# Nanobody recognition of an E3 ubiquitin-protein ligase

The target is an E3 ubiquitin-protein ligase from Acanthomorphata.

Target sequence: MGHNGPHELLNSVHEYTWISEGSVVKITYVIPDGIQSVDHPAPGQPFTGGTFEAFLPDCAQTRRLLPRLREAFSRGHTFTVMGGKVKWDSIPHKTSLHGGKTTNGYPDSTYLNRLSTILTSLGIP

Starting nanobody, numbered sequentially along the chain: QVQLQESGGGLVQAGGSLRLSCAVSGITFSNLIMYWYRQAPGKQRELVAIISVSGIEIYADSAKGRFTISRDNTKNTVYLQMDNLKPEDTAVYYCNAEDGIRNYWGQGTQVTVSS

The two are predicted to dock like this:
Amino acid sequence: MGHNGPHELLNSVHEYTWISEGSVVKITYVIPDGIQSVDHPAPGQPFTGGTFEAFLPDCAQTRRLLPRLREAFSRGHTFTVMGGKVKWDSIPHKTSLHGGKTTNGYPDSTYLNRLSTILTSLGIP
Amino acid sequence: QVQLQESGGGLVQAGGSLRLSCAVSGITFSNLIMYWYRQAPGKQRELVAIISVSGIEIYADSAKGRFTISRDNTKNTVYLQMDNLKPEDTAVYYCNAEDGIRNYWGQGTQVTVSS
């Protein structure tokens, strides 16, 4: 059970894992279907979960970010529910390895620093 | 088809205020994470503020206490209220939207703060 933000926490069982292959870390979030909590737009109504993947360069900065990202997920900052579906919320993720910022991918030279700044602002140093 | 149109920039004296707007069309606005970035001449584009899908506001250190991001989902518009402006705030300000798959940019609006 993750920590609730004001409106974002999912009360269903959640899974956060990551693997490193070559120079890339892949994060996988698994969010089962469930019932919206009091912190969501329609408490008591169902929502459809999903599996969500994101990518980071495998480097020391990323390795320091991974436990902070786990904490953000546990606190409910990563996803919210809109229209009965799970959506990304407060934490920017790279969902593509390529295409630059336009496709939520790389290169994006400021991304890891931006991510650290956001996590610190959310109280996760 | 997706369009982000910034407005509200201009020339302002130090200590003054401006309110930027970004109108979004061609996509479901309430599903978007909305960002303000800025870029001064010769510098990299830097984050100013974020407002999440659920309305959580996040600010860069340079903006805390002076800038306020907000959104109006009925008008498909995100705002940046900028108070106590400084010459260092002079930049082109960009609206940026993210839906988890794609990222969209506006054309930018110039903010110039004179001393």
């Amino acid at each position: 059970m993750g920590h609730n933000g004001p409106h974002e926490l999912l009360n269903s069982v959640h899974e956060y894992t990551w693997i490193s292959e070559g120079s890339v870390v892949k994060i996988t979030y698994v969010i089962p279907d469930g019932i919206q909590s009091v912190d969501h737009p329609a408490p008591g109504q169902p929502f459809t979960g999903g599996t969500f993947e994101a990518f980071l360069p495998d480097c020391a900065q990323t390795r320091r970010l991974l436990p902070r990202l786990r904490e953000a997920f546990s606190r409910g900052h990563t996803f919210t529910v809109m229209g009965g579906k799970v959506k990304w919320d407060s934490i920017p993720h790279k969902t593509s390895l390529h295409g630059g910022k336009t496709t939520n991918g790389y290169p994006d030279s400021t991304y890891l620093n931006r991510l650290s700044t956001i996590l610190t602002s959310l109280g996760i140093p | 088809q997706v369009q982000l149109q910034e407005s509200g920039g201009g020339l302002v004296q130090a200590g003054g205020s401006l309110r930027l707007s970004c109108a979004v069309s061609g996509i479901t606005f309430s599903n978007l994470i909305m960002y303000w970035y800025r870029q001064a001449p010769g510098k990299q584009r830097e984050l100013v503020a974020i407002i999440s899908v659920s309305g959580i506001e996040i600010y860069a250190d340079s903006a805390k206490g002076r800038f306020t991001i907000s959104r109006d989902n009925t008008k498909n518009t995100v705002y940046l209220q900028m108070d106590n402006l400084k010459p260092e705030d002079t930049a082109v300000y960009y609206c940026n939207a993210e839906d988890g798959i794609r990222n969209y940019w506006g054309q930018g609006t110039q903010v110039t703060v004179s001393s």

All structures and binding effects described here are computed, and none has been checked by experiment.

1. The substitution S54G, in the binder's CDR2, is predicted to diminish binding relative to the starting design, which remains the baseline. Serine hydrogen-bonds to target D89 through both its backbone and its side chain. The glycine candidate cannot be placed reliably on the target, perhaps because it lacks the hydroxyl and loosens the loop.

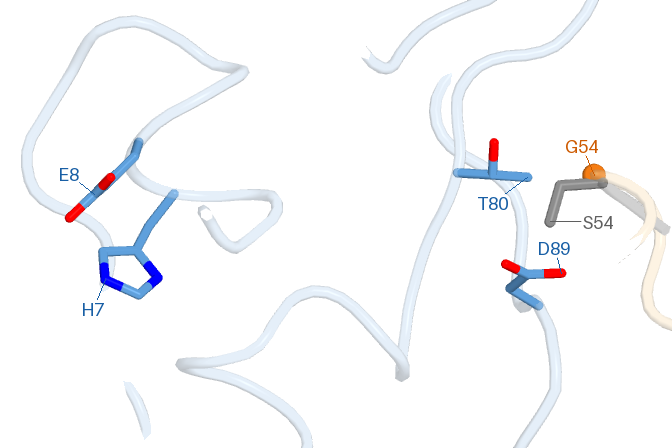
S54G near target H7, E8, T80 and D89, with the old side chain in gray, the new residue in orange and the target's residues in blue. Dashes in these pictures mark polar contacts in a single prediction; the text counts only contacts that most of the models share.

2. Together, V53L in CDR2 and G100D and I101V in CDR3 are favored by the calculation and become the baseline. Binder residue 53 keeps its contacts with target T80 and D89 while trading M82 for K87. Residue 100 exchanges a backbone hydrogen bond to target T95 for a salt bridge with K87, and residue 101 stays peripheral. Charge pairing plausibly helps, but no substitution is isolated, and hydrogen bonds also shift elsewhere.

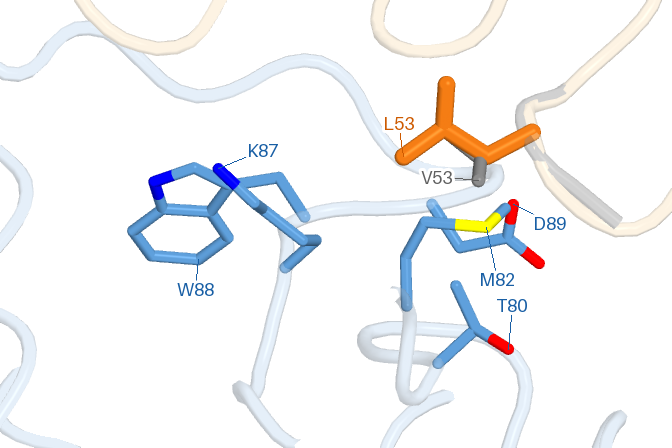
V53L beside target T80, M82, K87, W88 and D89.

3. I33D, in CDR1, is strongly disfavored, and the baseline stands. Isoleucine rests against target D89, so aspartate would bring one negative charge close to another. Repulsion is a reasonable inference, although the candidate yields no dependable bound structure.

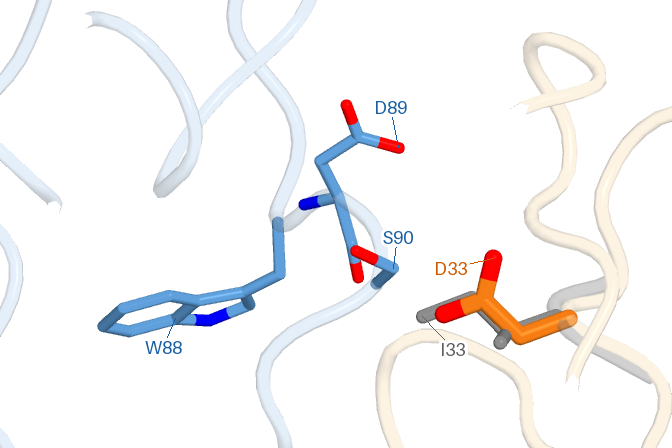
I33D near target W88, D89 and S90.

4. Combining L53M, I56L and D99N is predicted to diminish binding sharply, and none is retained. In the baseline, binder L53 lies against target T80 and K87, I56 grazes the surface, and the D99 backbone hydrogen-bonds to target N104. The candidate's placement is uncertain, leaving the cost of these seemingly mild changes unexplained.

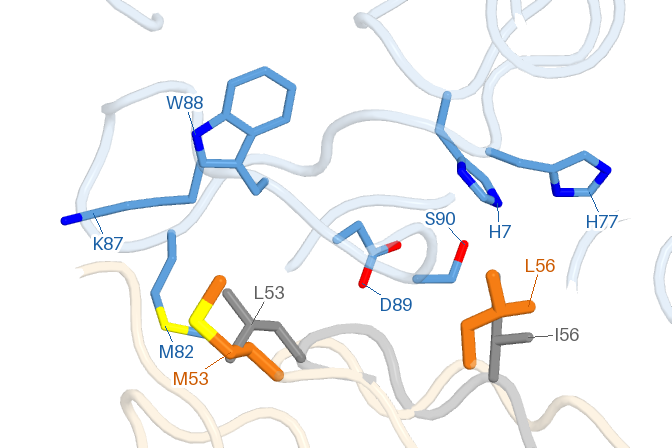
L53M and I56L among target H7, H77, M82 and K87 through S90.

5. The calculation strongly disfavors L53P with E98L, so the baseline holds. The binder's L53 backbone hydrogen-bonds to target D89, while its E98 lies against target N104. Proline has no amide hydrogen to donate, and leucine would present hydrocarbon to a polar partner. Either could matter, but no trustworthy complex emerges.

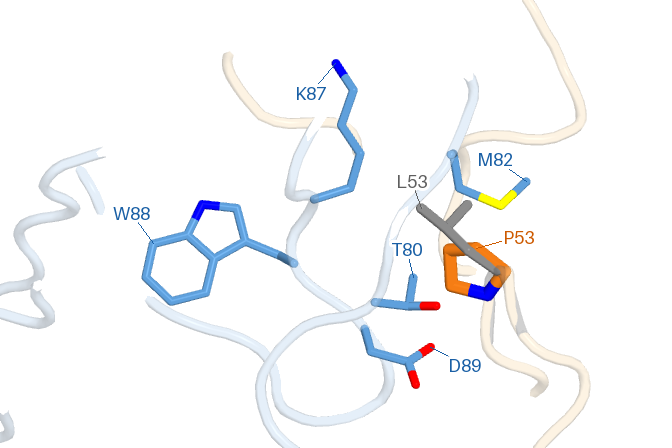
L53P with target T80, M82, K87, W88 and D89.

6. L53I with D100G is disfavored and is not carried forward. Isoleucine contacts target M82 in place of K87, and glycine gives up the K87 salt bridge for a backbone hydrogen bond to target T95. This return toward the starting contacts suggests that engaging K87 is useful, without showing which substitution costs more.

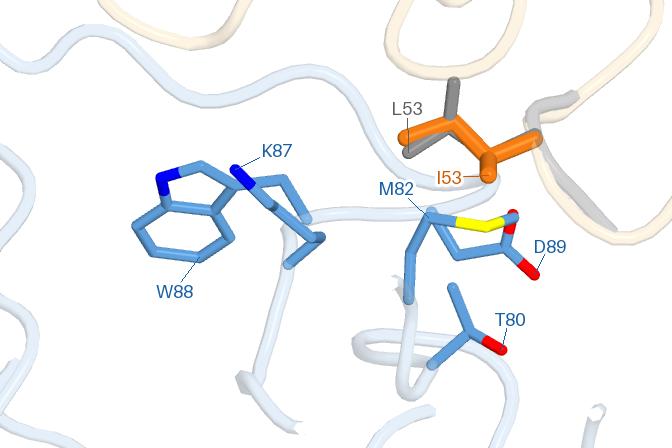
L53I alongside target T80, M82, K87, W88 and D89.

7. Pairing I33T with S52Y is predicted to diminish binding greatly, and the baseline is unchanged. Both original residues contact target D89, with S52 hydrogen-bonding to it and also lying against target S90. Tyrosine may be too large here, but the candidate has no reliable placement and threonine may share the blame.

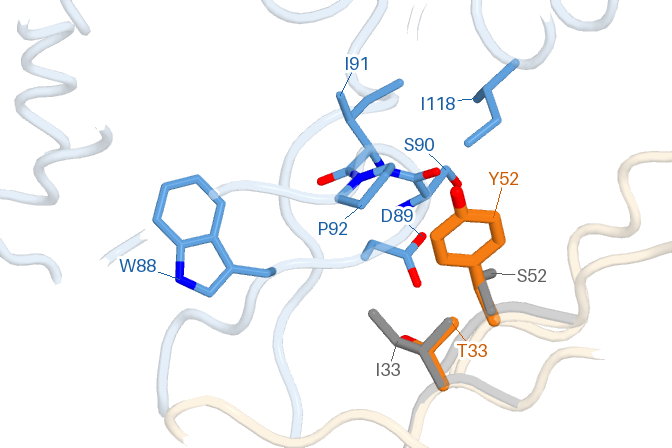
S52Y and I33T overlaid on the earlier design's pose, with target W88 through P92 and I118.

8. Y35N in CDR1 and I56F in CDR2 are strongly disfavored as a pair and are set aside. Binder Y35 only brushes target P92, and I56 skims target H77, D89, S90 and L122. Such marginal contacts do not explain the result, and the new ones cannot be assigned.

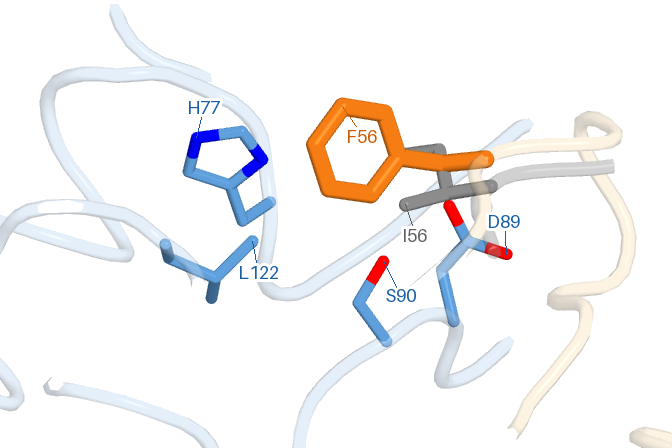
I56F near target H77, D89, S90 and L122.

9. N31D in CDR1 and I56V in CDR2 are predicted to boost binding, and both enter the baseline. Binder residue 31, formerly just within reach of target M82, now forms a salt bridge with K87, while residue 56 remains marginal. Binder N96, N103 and W105 also gain contacts with target K101. The added charge pair is an attractive explanation, though it is not tested alone.

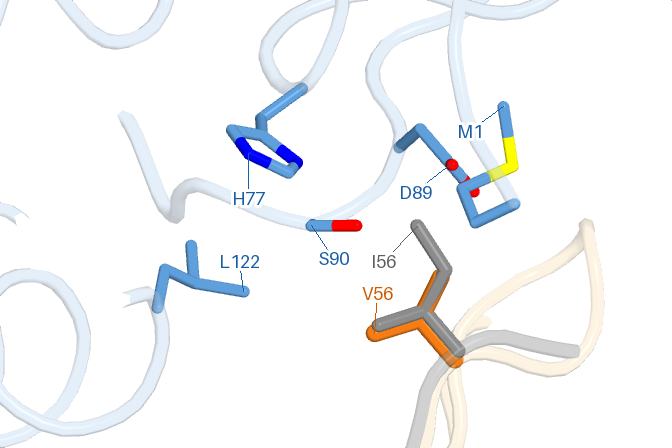
I56V near target M1, H77, D89, S90 and L122.

10. S52N alone is strongly disfavored, so serine stays. Its hydroxyl hydrogen-bonds to target D89 while sitting close against D89 and S90. Asparagine can also donate hydrogen bonds, yet gives no convincing complex, suggesting that size and geometry matter as well as polarity.

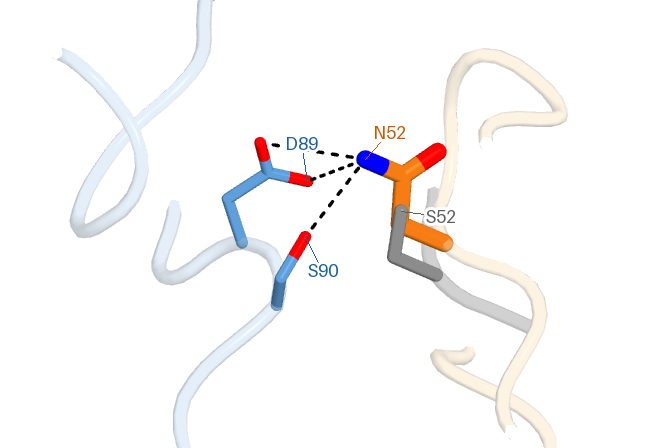
S52N beside target D89 and S90.

11. S52L is predicted to diminish binding severely and is discarded. Leucine cannot reproduce the side-chain hydrogen bond to target D89, and the bound arrangement is again uncertain. Since both polar and nonpolar replacements fare badly, limited room is a plausible common cause.

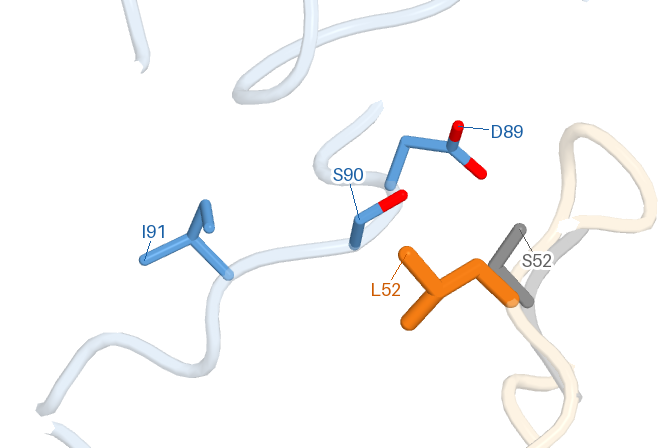
S52L overlaid on the earlier design's pose, with target D89, S90 and I91.

12. The candidate carrying I50R, I58L and R102S is strongly disfavored, leaving the baseline intact. Binder I50 and I58 cover a hydrophobic patch on a target helix, both meeting I118 and the latter also L122, whereas binder R102 is peripheral. Burying arginine on that patch could be costly, but the changes are not separated and no secure placement is found.

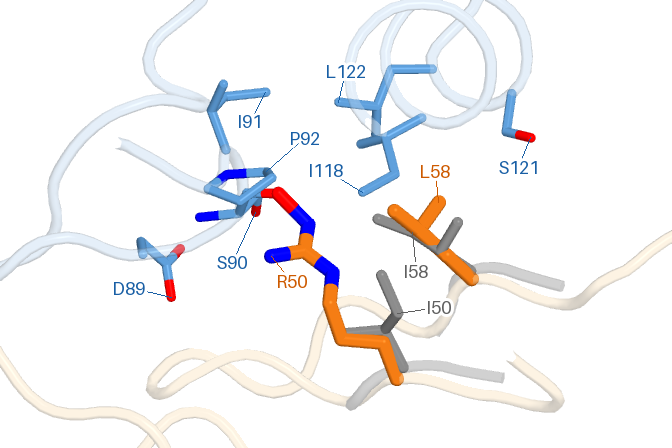
I58L and I50R with target D89 through P92, I118, S121 and L122.

13. I33R is predicted to boost binding greatly and joins the baseline. Where isoleucine simply rests against target D89, arginine hydrogen-bonds to the backbone of D89 and I91 and lies against P92. Its reach and donor groups appear well matched to this loop's carbonyls, and its charge is opposite to that of the disfavored aspartate. The gain comes despite lost contacts from binder Y37 to target R114 and from binder N96 to target K101.

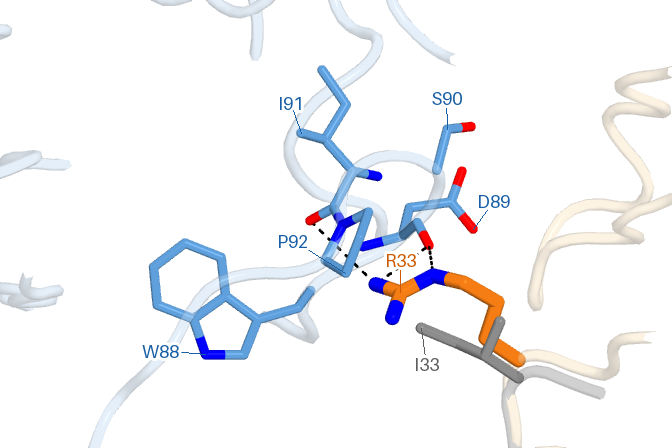
I33R beside target W88, D89, S90, I91 and P92.

14. Y59E, D99F and D100E are together strongly disfavored, and none is kept. Binder residue 99 loses its backbone hydrogen bond to target N104, and the phenylalanine finds no lasting partner. Residue 100 leaves target W88 and T95 to bond with N104. New hydrogen bonds, including one from the binder's E59 backbone to target S121, apparently fail to offset the rearranged CDR3 contacts.

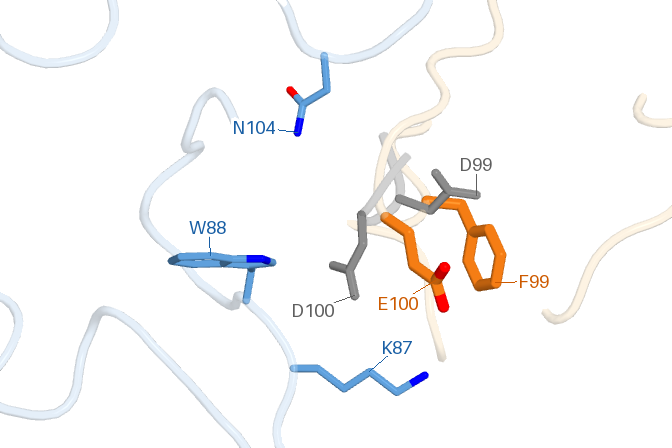
D100E and D99F with target K87, W88 and N104.

15. With S52H, Y59S and D100N, binding is predicted to diminish steeply, and the baseline holds. Originally, binder S52 bonds to target D89, Y59 grazes target S121, and D100 meets target W88 and T95. The new contacts are unresolved. Crowding by histidine would fit the other results at position 52, though the accompanying changes may contribute.

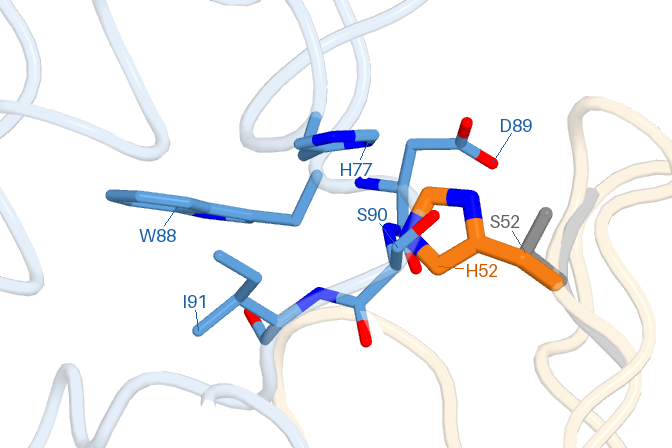
S52H overlaid on the earlier design's pose, with target H77 and W88 through I91.

16. Y35P leaves predicted binding essentially unchanged, and the baseline keeps tyrosine. Its faint contacts with target P92 and R114 disappear with proline. Elsewhere, binder Y37 regains target R114, while binder R33 loses its bond to target I91. These and other shifts may roughly cancel.

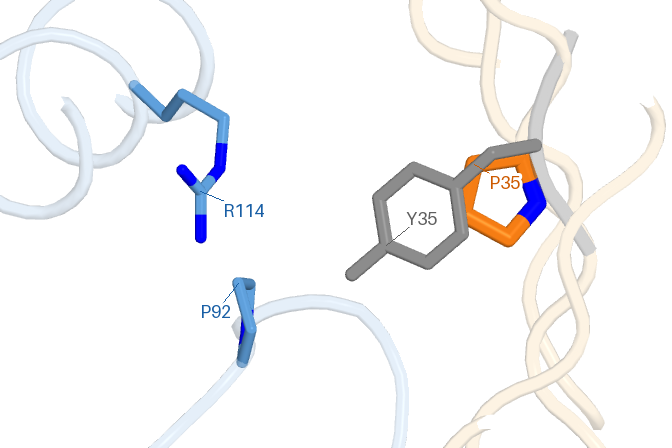
Y35P near target P92 and R114.

17. The calculation strongly disfavors S52T with N103D, and neither is adopted. Threonine adds a methyl group where serine fits against target D89 and S90. Binder N103 lies against target K101 and T102, pairing backbone to backbone with the latter. An acid might seem suited to that lysine, but no reliable complex results, and either substitution could be responsible.

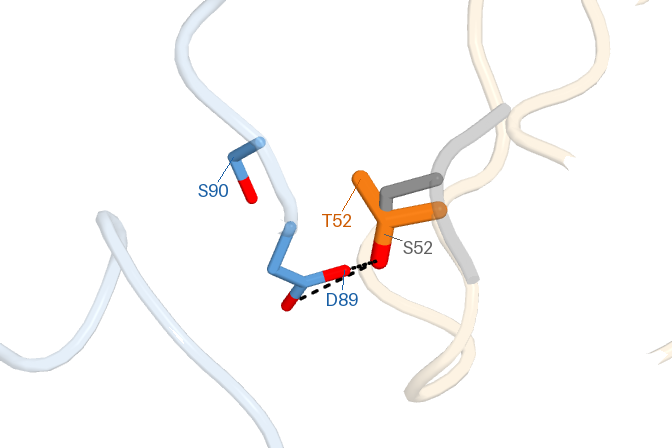
S52T beside target D89 and S90.

18. S30L, L53R and R102K are jointly predicted to diminish binding greatly, so the baseline remains. Binder residues 30 and 102 stay peripheral. R53 preserves the leucine's contacts and adds a hydrogen bond to the target W88 backbone, but brings positive charge close to target K87. Binder R33 also loses its hold on target D89, I91 and P92. Repulsion and this disruption probably outweigh the added bonds.

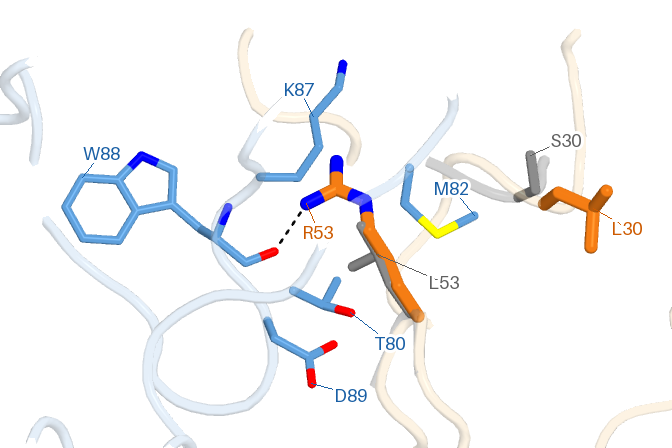
L53R and S30L with target T80, M82, K87, W88 and D89.

The best design overall is candidate 13, which carries N31D, I33R, V53L, I56V, G100D and I101V. It is strongly favored over the starting nanobody, and its interface is predicted with confidence.

Final sequence: QVQLQESGGGLVQAGGSLRLSCAVSGITFSDLRMYWYRQAPGKQRELVAIISLSGVEIYADSAKGRFTISRDNTKNTVYLQMDNLKPEDTAVYYCNAEDDVRNYWGQGTQVTVSS

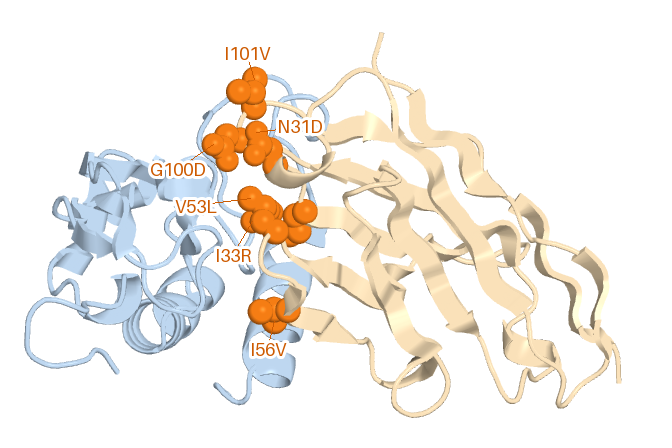
The whole final complex, with the target in pale blue, the binder in pale orange and side chains that differ from the start as orange spheres.

The predictions favor a binder organized around the target loop from D89 to P92. Binder positions 52 and 54 are best served by serines that hydrogen-bond to D89, and position 33 by an arginine that reaches the loop's backbone. Near target K87, the favored designs carry aspartates at binder positions 31 and 100 and an uncharged leucine at 53, although each arrives alongside other substitutions. In the final model, D31 holds the salt bridge, while D100 meets target W88 and T95.

The favored designs also retain hydrophobic binder I50 and I58 against target I118 and L122, and polar binder E98, D99 and N103 along the target loop from K101 to N104. The calculations argue against enlarging binder residue 52, placing glycine at 54 or placing aspartate at 33. Less directly, from combined substitutions, they discourage proline or positive charge at 53, charge on the hydrophobic helix patch, and changes that disturb the CDR3 backbone contacts.